Interviewer: The binder is a nanobody, and its target is the bacterial UPF0235 protein CR990_00020.

Target sequence: MTGAANADWLEENAEGLVLRIYVQPRASRNAVAGVHDSRLKLRLAAPPVDGAANKMCLKYLAKLLKRPKSDLEIISGASSRNKRIFCRVPDAAARRAAVNGLLDLAGQGRAEHFSGP

Starting design: QVQLQESGGGLVQAGGSLRLSCAASGTTFSIIPMGWYRQAPGKEREFVATIMRSGKTNYADSVKGRFTISRDNAKNTVYLQMNSLKPEDTAVYYCAVLAVGRVSQRYWGQGTQVTVSS

Modelled complex:
Amino acid sequence: MTGAANADWLEENAEGLVLRIYVQPRASRNAVAGVHDSRLKLRLAAPPVDGAANKMCLKYLAKLLKRPKSDLEIISGASSRNKRIFCRVPDAAARRAAVNGLLDLAGQGRAEHFSGP
Amino acid sequence: QVQLQESGGGLVQAGGSLRLSCAASGTTFSIIPMGWYRQAPGKEREFVATIMRSGKTNYADSVKGRFTISRDNAKNTVYLQMNSLKPEDTAVYYCAVLAVGRVSQRYWGQGTQVTVSS
Repeated sequence: MTGAANADWLEENAEGLVLRIYVQPRASRNAVAGVHDSRLKLRLAAPPVDGAANKMCLKYLAKLLKRPKSDLEIISGASSRNKRIFCRVPDAAARRAAVNGLLDLAGQGRAEHFSGP
Repeated sequence: QVQLQESGGGLVQAGGSLRLSCAASGTTFSIIPMGWYRQAPGKEREFVATIMRSGKTNYADSVKGRFTISRDNAKNTVYLQMNSLKPEDTAVYYCAVLAVGRVSQRYWGQGTQVTVSS
């Protein structure tokens, strides 16, 4: 199925989502800040130390995705602002809702269905 | 490319045990979830259990308490210890992994038959 949202930073599969993230630490609050260099930009209220930023990144994404933090895992980029993160979302309806929610937060909205509705 | 080598299936009496294993080889990328699915005749393939590279496990309700999934990250091998087997557990069991390189790709094993006689 070609059900993945057409965003360079988000890959949907039957196990869940793979997200490409750009992390900006030292923010006053956690926020989704659009797309930066084809990655979902997250501002994180955490010092720019890998352990703290990584923990906050996973915590915040888990909140946004409505998944337990233990369902998320940094795949690569633990020492980089550019991170790839896997989130387990095996239920198809929950996965689609999570995709739509992230697209809305990034300012990309849902893919258009041009047929009137 | 990832190659999956499954073993451990067979015929067993109800109440018995089997241990499945599946080794993933040929990969230079991360294998994040590894797991087991099963398909009984005339039914859709269903989730059995997964284990993340971190060791976090998830089980289908129908197997909780009876099945235990584990993995050896150094060998990229996943195991399914199946205890207290019931005739309803009869199915082809498939190993599945998600390999993450430049893109993610899911790989399936060929399946191994588990038959539980009453």

How does the nanobody sit?

Designer: All the structures and changes in binding here come from computation, not measurement. Numbering runs sequentially along each chain, with no antibody scheme. The binder lies across a face made mostly of strands. Its Ile32, Pro33, Met52, Leu98 and Val100 cover a hydrophobic patch formed by the target's Ile75 and Phe86. Around that patch, CDR2 meets the target's Ser70, Glu73, Ile74 and Arg88, while CDR3 reaches Glu11, Asn13, Glu15 and Arg84. The binder's framework residue Tyr37 also hydrogen-bonds to the target's Glu15.

Interviewer: Is the P33L variant, in the binder's CDR1, worth pursuing for binding?

Designer: Yes, it is predicted to bind far better, and it becomes the current lead. Proline rests against the target's Glu15 and Phe86. Leucine keeps only the Glu15 contact, while the binder's Met52 gains one with the target's Asp71. That hardly explains so large a gain, though removing proline's rigid ring may let the loop settle differently.

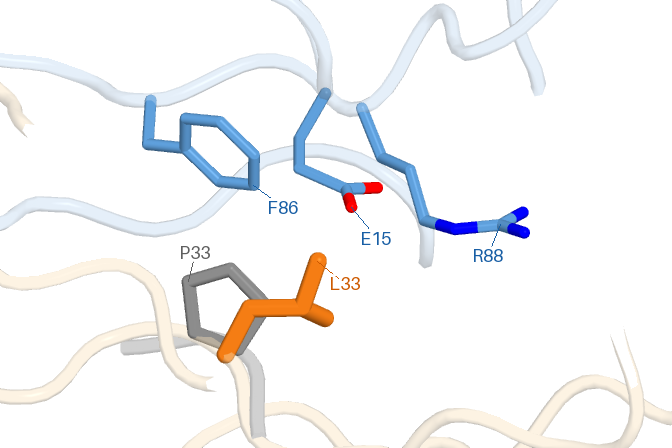
P33L is shown near the target's Glu15, Phe86 and Arg88, with the old side chain gray, the new one orange and target residues blue. The close-ups each come from a single predicted structure, whose polar contacts are dashed; a bond that most other predictions lack is treated as absent in the text.

Interviewer: Rank I32K with S54G against the current lead. Which binds more strongly?

Designer: The lead is predicted to be far stronger, and the variant has no reliable placement on the target. In the lead, Ile32 touches the target's Ile75 and Phe86, and the backbone of Ser54 in CDR2 hydrogen-bonds to the target's Glu73. Lysine would bring a charge to a hydrophobic patch, and glycine could loosen CDR2. Either might be responsible.

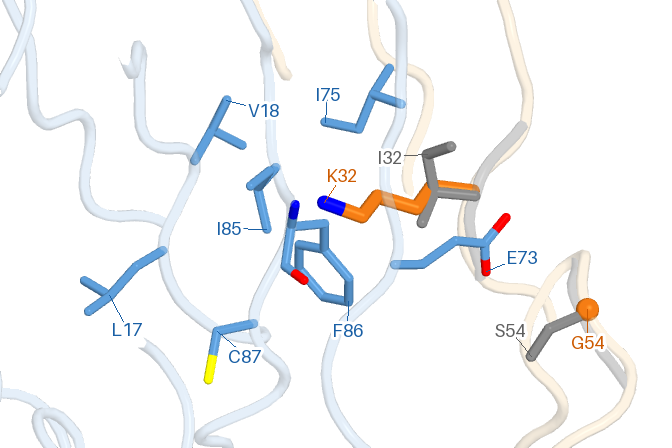
The I32K and S54G variant is laid onto the earlier design's pose, near the target's Glu73, Ile75 and Phe86.

Interviewer: What does G101P, in CDR3, do to affinity?

Designer: Predicted affinity falls sharply. Glycine makes a backbone hydrogen bond with the target's Arg84, which proline only grazes. Hydrogen bonds also disappear from the binder's Arg53, Ser54 and Ser104, to the target's Ile75, Glu73 and Glu11 respectively. Proline restricts the backbone and has no amide hydrogen, so it may reshape CDR3 enough to shift the whole binder.

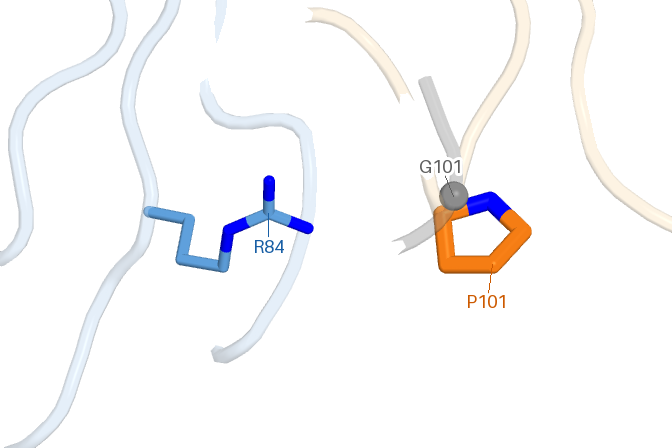
G101P is shown beside the target's Arg84.

Interviewer: Were the binder to carry L98Q, also in CDR3, how would it fare?

Designer: Likely far worse than the lead. Leucine lies against the target's Asn13 and Phe86, whereas glutamine keeps only Asn13. The binder's Arg53 also loses its hydrogen bond to the backbone of the target's Ile74. A polar amide is probably a poor replacement for leucine's hydrocarbon next to an aromatic ring.

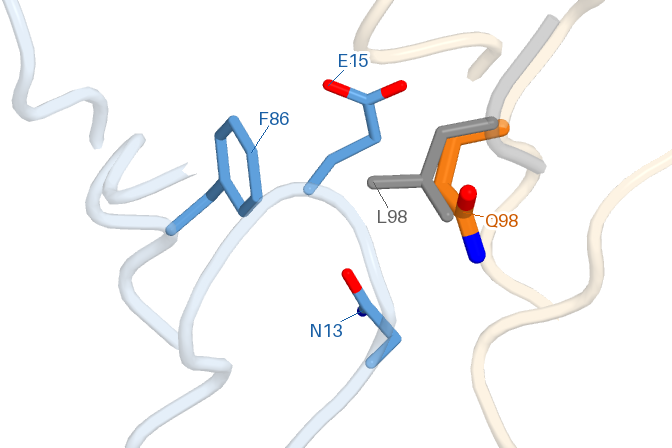
L98Q is shown with the target's Asn13, Glu15 and Phe86.

Interviewer: Where does I32L with G101Q belong: stronger binder, weaker binder or no change?

Designer: A much weaker binder, by prediction, with no dependable pose. The substitutions alter the residue covering the target's Ile75 and Phe86 and the one bonding to its Arg84. Leucine branches differently from isoleucine, and glutamine cannot adopt all of glycine's backbone shapes. Both replacements of the binder's Gly101 accompany large losses, which makes me suspect that position, but leucine isn't cleared.

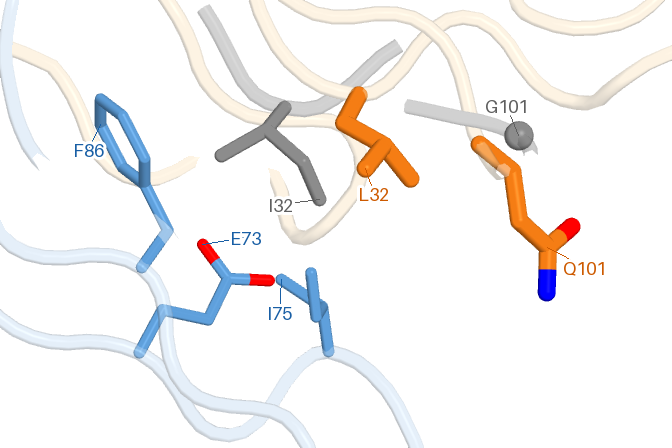
I32L and G101Q are shown in close-up, with the target's Glu73, Ile75 and Phe86.

Interviewer: Is T50A with S104N worth pursuing?

Designer: No, it is expected to bind far worse, and its position on the target is uncertain. In the lead, Thr50 in CDR2 only brushes the target's Arg88, while Ser104 in CDR3 hydrogen-bonds to the target's Glu11 and Asn13. The larger asparagine may not fit that arrangement, or alanine may give CDR2 less support. The pair doesn't tell us which.

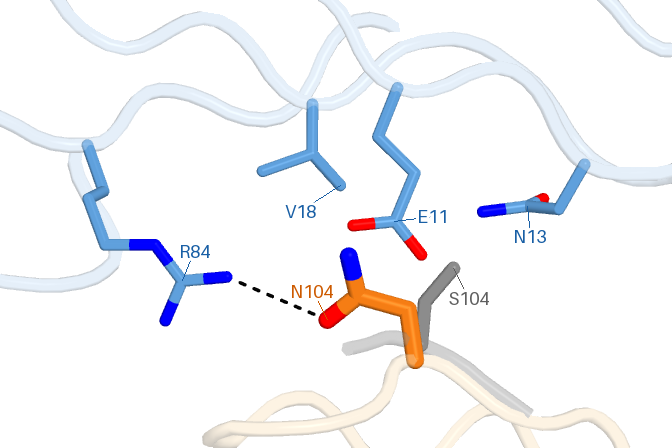
S104N is shown among the target's Glu11, Asn13, Val18 and Arg84.

Interviewer: How does I32V rank against the current lead?

Designer: They look equivalent in the predictions, so the lead stays. Valine touches the target's Ile75 and Phe86 just as isoleucine does. It is one carbon smaller but still hydrophobic and branched close to the backbone, so that extra carbon seems dispensable.

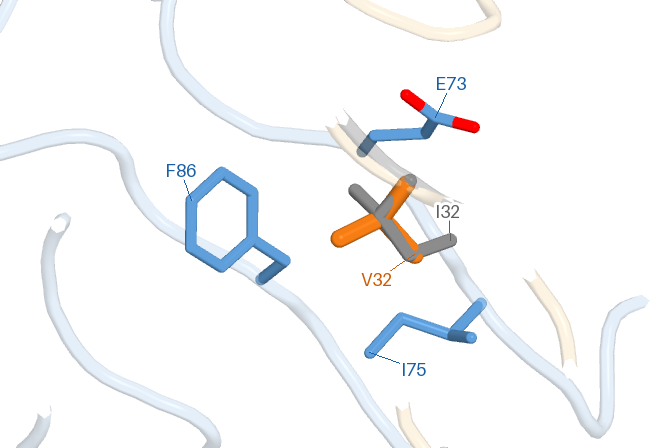
I32V is shown with the target's Glu73, Ile75 and Phe86.

Interviewer: Describe the change in affinity from S30G with R106T.

Designer: Predicted affinity falls, and the pair is dropped. Ser30 in CDR1 only skims the target's Ile75, but Arg106 in CDR3 lies against the target's Glu15 and forms a salt bridge with it. Neither replacement keeps a steady contact. Threonine is probably too short to reach the glutamate, although glycine's flexibility could also contribute.

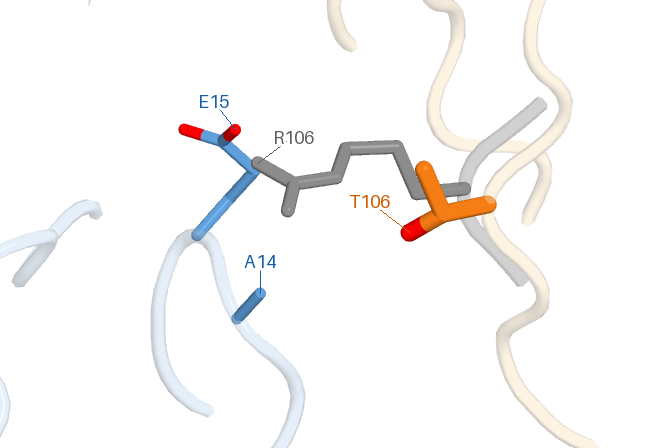
R106T is shown near the target's Ala14 and Glu15.

Interviewer: How would the binder fare with S30D?

Designer: Likely on par with the lead, which is unchanged. Aspartate, like serine, makes only glancing contact with the target's Ile75, and the binder's Met52 picks up a contact with the target's Arg88. Position 30 seems peripheral enough here to accept a negative charge.

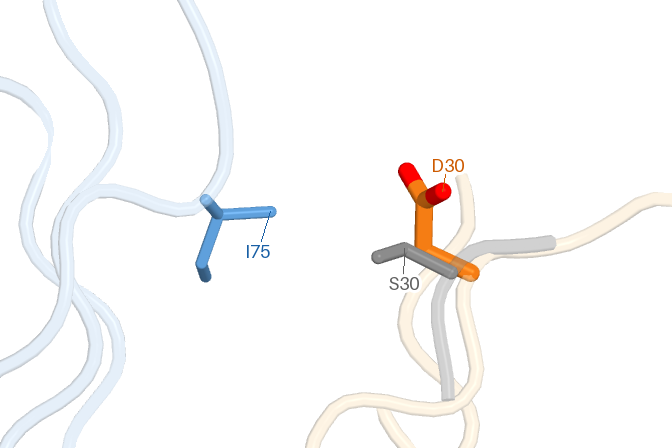
S30D is shown beside the target's Ile75.

Interviewer: Is I32P with N58Y stronger, weaker or unchanged?

Designer: Stronger, as modelled, and it becomes the current lead, retaining P33L. Proline preserves isoleucine's contacts with the target's Ile75 and Phe86. In CDR2, asparagine hydrogen-bonds to the target's Arg88; tyrosine instead hydrogen-bonds to the target's Asp71 and lies against both residues. The binder's Leu33 and Thr50 now press on that arginine too. Tyrosine's broad ring and hydroxyl plausibly suit this charged edge, and proline may stiffen CDR1, but neither can be credited alone.

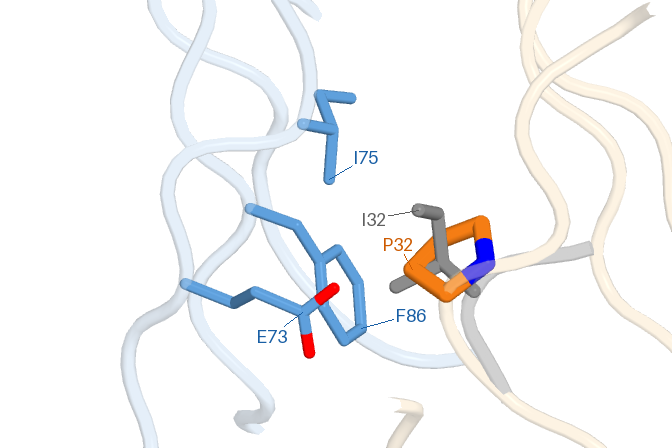
I32P is shown with the target's Glu73, Ile75 and Phe86.

Interviewer: Is L33Y with R53L worth pursuing?

Designer: No, predicted binding is far worse. Tyrosine gains a hydrogen bond to the target's Glu15 but gives up the contacts that Leu33 has in this lead with the target's Phe86 and Arg88. In CDR2, replacing Arg53 removes a salt bridge to the target's Glu73 and a hydrogen bond to its Ile74 backbone, leaving the backbone bond to Glu73. Nearby, the binder's Met52 trades the target's Leu72 for Glu73, and its Ser54 and Val100 add contacts. Tyrosine may be too bulky, or the lost arginine may matter; this variant can't separate them.

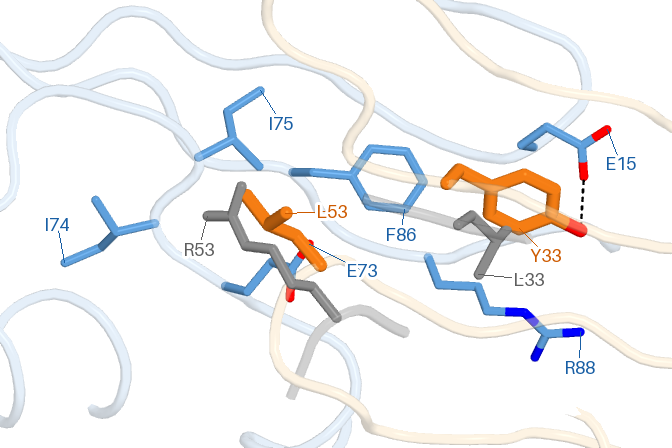
L33Y and R53L are shown with the target's Glu15, Glu73, Ile74, Phe86 and Arg88.

Interviewer: Which binds more strongly, the current lead or M52R?

Designer: The lead, by a wide predicted margin, and the variant finds no convincing pose. Methionine in CDR2 nestles against the target's Asp71, Leu72 and Phe86. Arginine might seem a good partner for the aspartate, but it would probably force a bulky charged group against two hydrophobic residues.

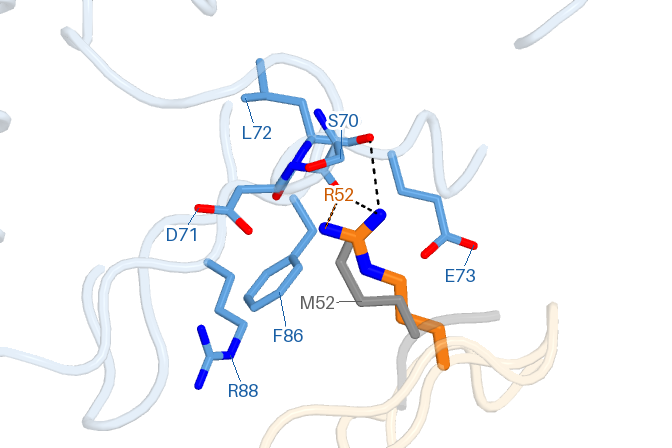
M52R is shown with the target's Asp71, Leu72, Glu73, Phe86 and Arg88.

Interviewer: What happens to affinity with R53L and R106Q?

Designer: Predicted affinity rises, and both substitutions join the current lead. Leucine again keeps only the backbone bond to the target's Glu73, and glutamine turns the salt bridge with the target's Glu15 into a hydrogen bond. The binder's Ser30 gains a hydrogen bond to the backbone of the target's Ile75, and its Met52 adds contact with Glu73.

So neither salt bridge appears essential, perhaps because burying charges offsets their attraction. Glutamine still reaches the target's Glu15, which threonine doesn't. I can't divide the credit, but since R53L is tolerated here, L33Y becomes the likelier cause of that earlier loss.

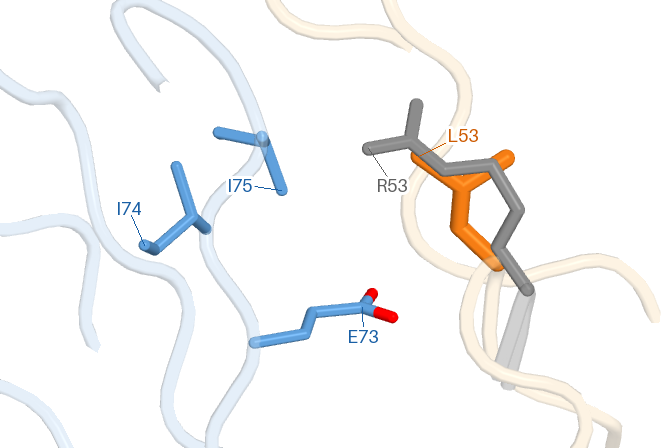
R53L is shown with the target's Glu73, Ile74 and Ile75.

Interviewer: Were the binder to carry S104P, how would it compare?

Designer: Likely level with the lead, so serine stays. Its hydrogen bonds to the target's Glu11 and Asn13 give way to proline resting against those residues and Val18. The binder's Arg102 adds a backbone hydrogen bond to the target's Arg20, and its Val103 meets the target's Glu11. The new contacts apparently make up for the old, so serine's hydrogen bonds are not indispensable.

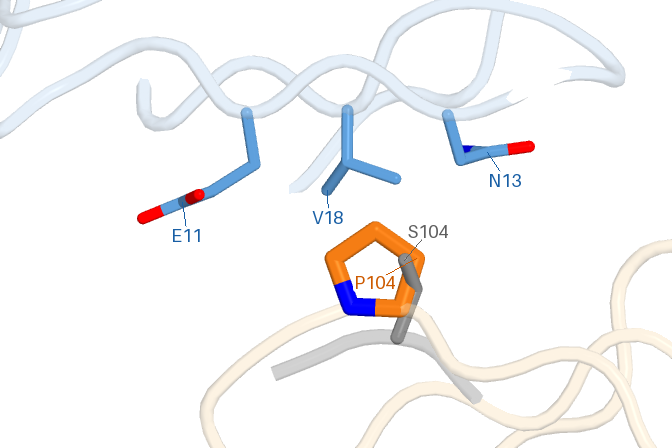
S104P is shown with the target's Glu11, Asn13 and Val18.

Interviewer: How would you classify L53P with K56H: stronger, weaker or no change?

Designer: Much weaker in the prediction, with no trustworthy pose. In the lead's CDR2, Leu53 bonds through its backbone to the target's Glu73, and Lys56 leans on the target's Ser70. Both arginine and leucine keep that backbone bond, which proline could disrupt. The shorter, stiffer histidine may also play a part.

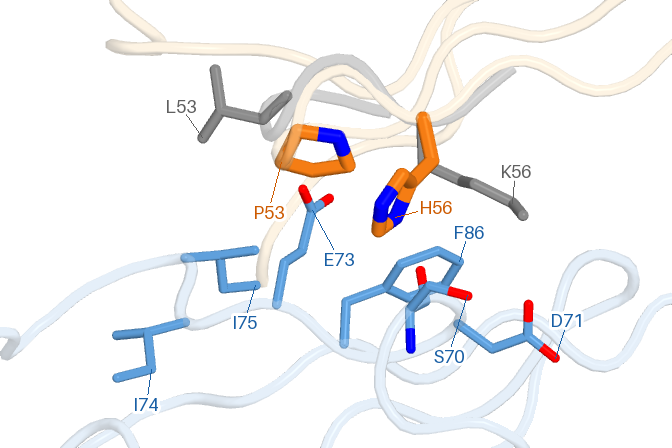
The K56H and L53P variant is laid onto the earlier design's pose, near the target's Ser70, Asp71 and Glu73.

Interviewer: Is L33I with S104V worth pursuing?

Designer: No, it is computed to bind far worse. Isoleucine keeps the target's Phe86 but loses Glu15 and Arg88. Valine abandons serine's hydrogen bonds to the target's Glu11 and Asn13 and touches Val18, Ile75 and Arg84 instead. The binder's Tyr37 and Tyr58 gain contacts, but its Ser30, Pro32 and Met52 lose theirs with the target's Ile75 backbone, Phe86 and Asp71 respectively. Both new side chains branch next to the backbone, and either could shift the fit.

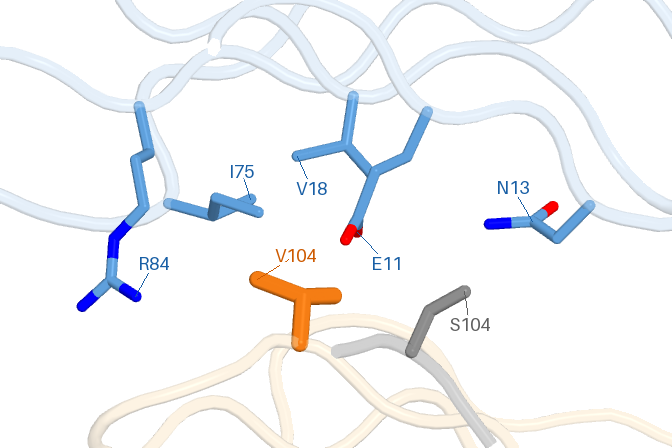
S104V is shown with the target's Glu11, Asn13, Val18, Ile75 and Arg84.

Interviewer: Which design comes out best overall?

Designer: The one carrying I32P, P33L, R53L, N58Y and R106Q. It is predicted to bind far better than the starting design, and its modelled interface is a confident one.

Final design: QVQLQESGGGLVQAGGSLRLSCAASGTTFSIPLMGWYRQAPGKEREFVATIMLSGKTYYADSVKGRFTISRDNAKNTVYLQMNSLKPEDTAVYYCAVLAVGRVSQQYWGQGTQVTVSS

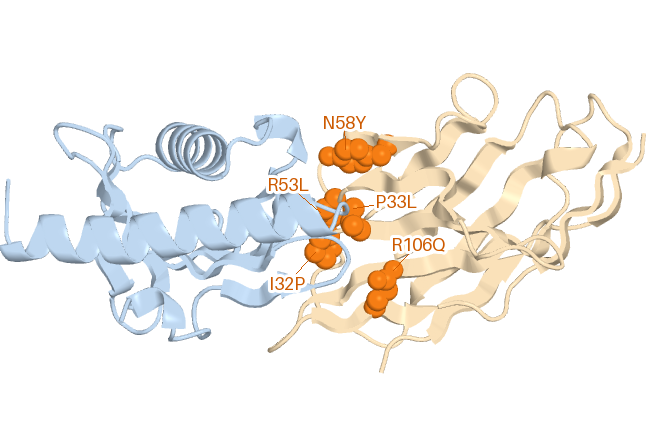
The whole final complex is shown with the target pale blue, the binder pale orange and the side chains that differ from the start as orange spheres.

Interviewer: What does this target want from a binder?

Designer: The predictions favor hydrophobic cover over the target's Ile75 and Phe86. On the binder, that means isoleucine, valine or proline at 32, leucine at 33 and 98, methionine at 52 and valine at 100. Of these, only Leu33 is shown to give a gain on its own.

Around that core, they favor backbone hydrogen bonds from binder positions 53 and 54 to the target's Glu73, and from Gly101 to the target's Arg84. The best design also sets Tyr58 against the target's Asp71 and Arg88, and reaches the target's Glu15 with Tyr37 and Gln106, without needing the original salt bridges. Binder position 104 accepts serine or proline, and position 30 has some latitude.

They argue against arginine at 52, glutamine at 98 and proline at 101. With less certainty, since these come in pairs, they also discourage lysine at 32, tyrosine or isoleucine at 33, proline at 53, asparagine or valine at 104, and a side chain at 106 too short to reach the target.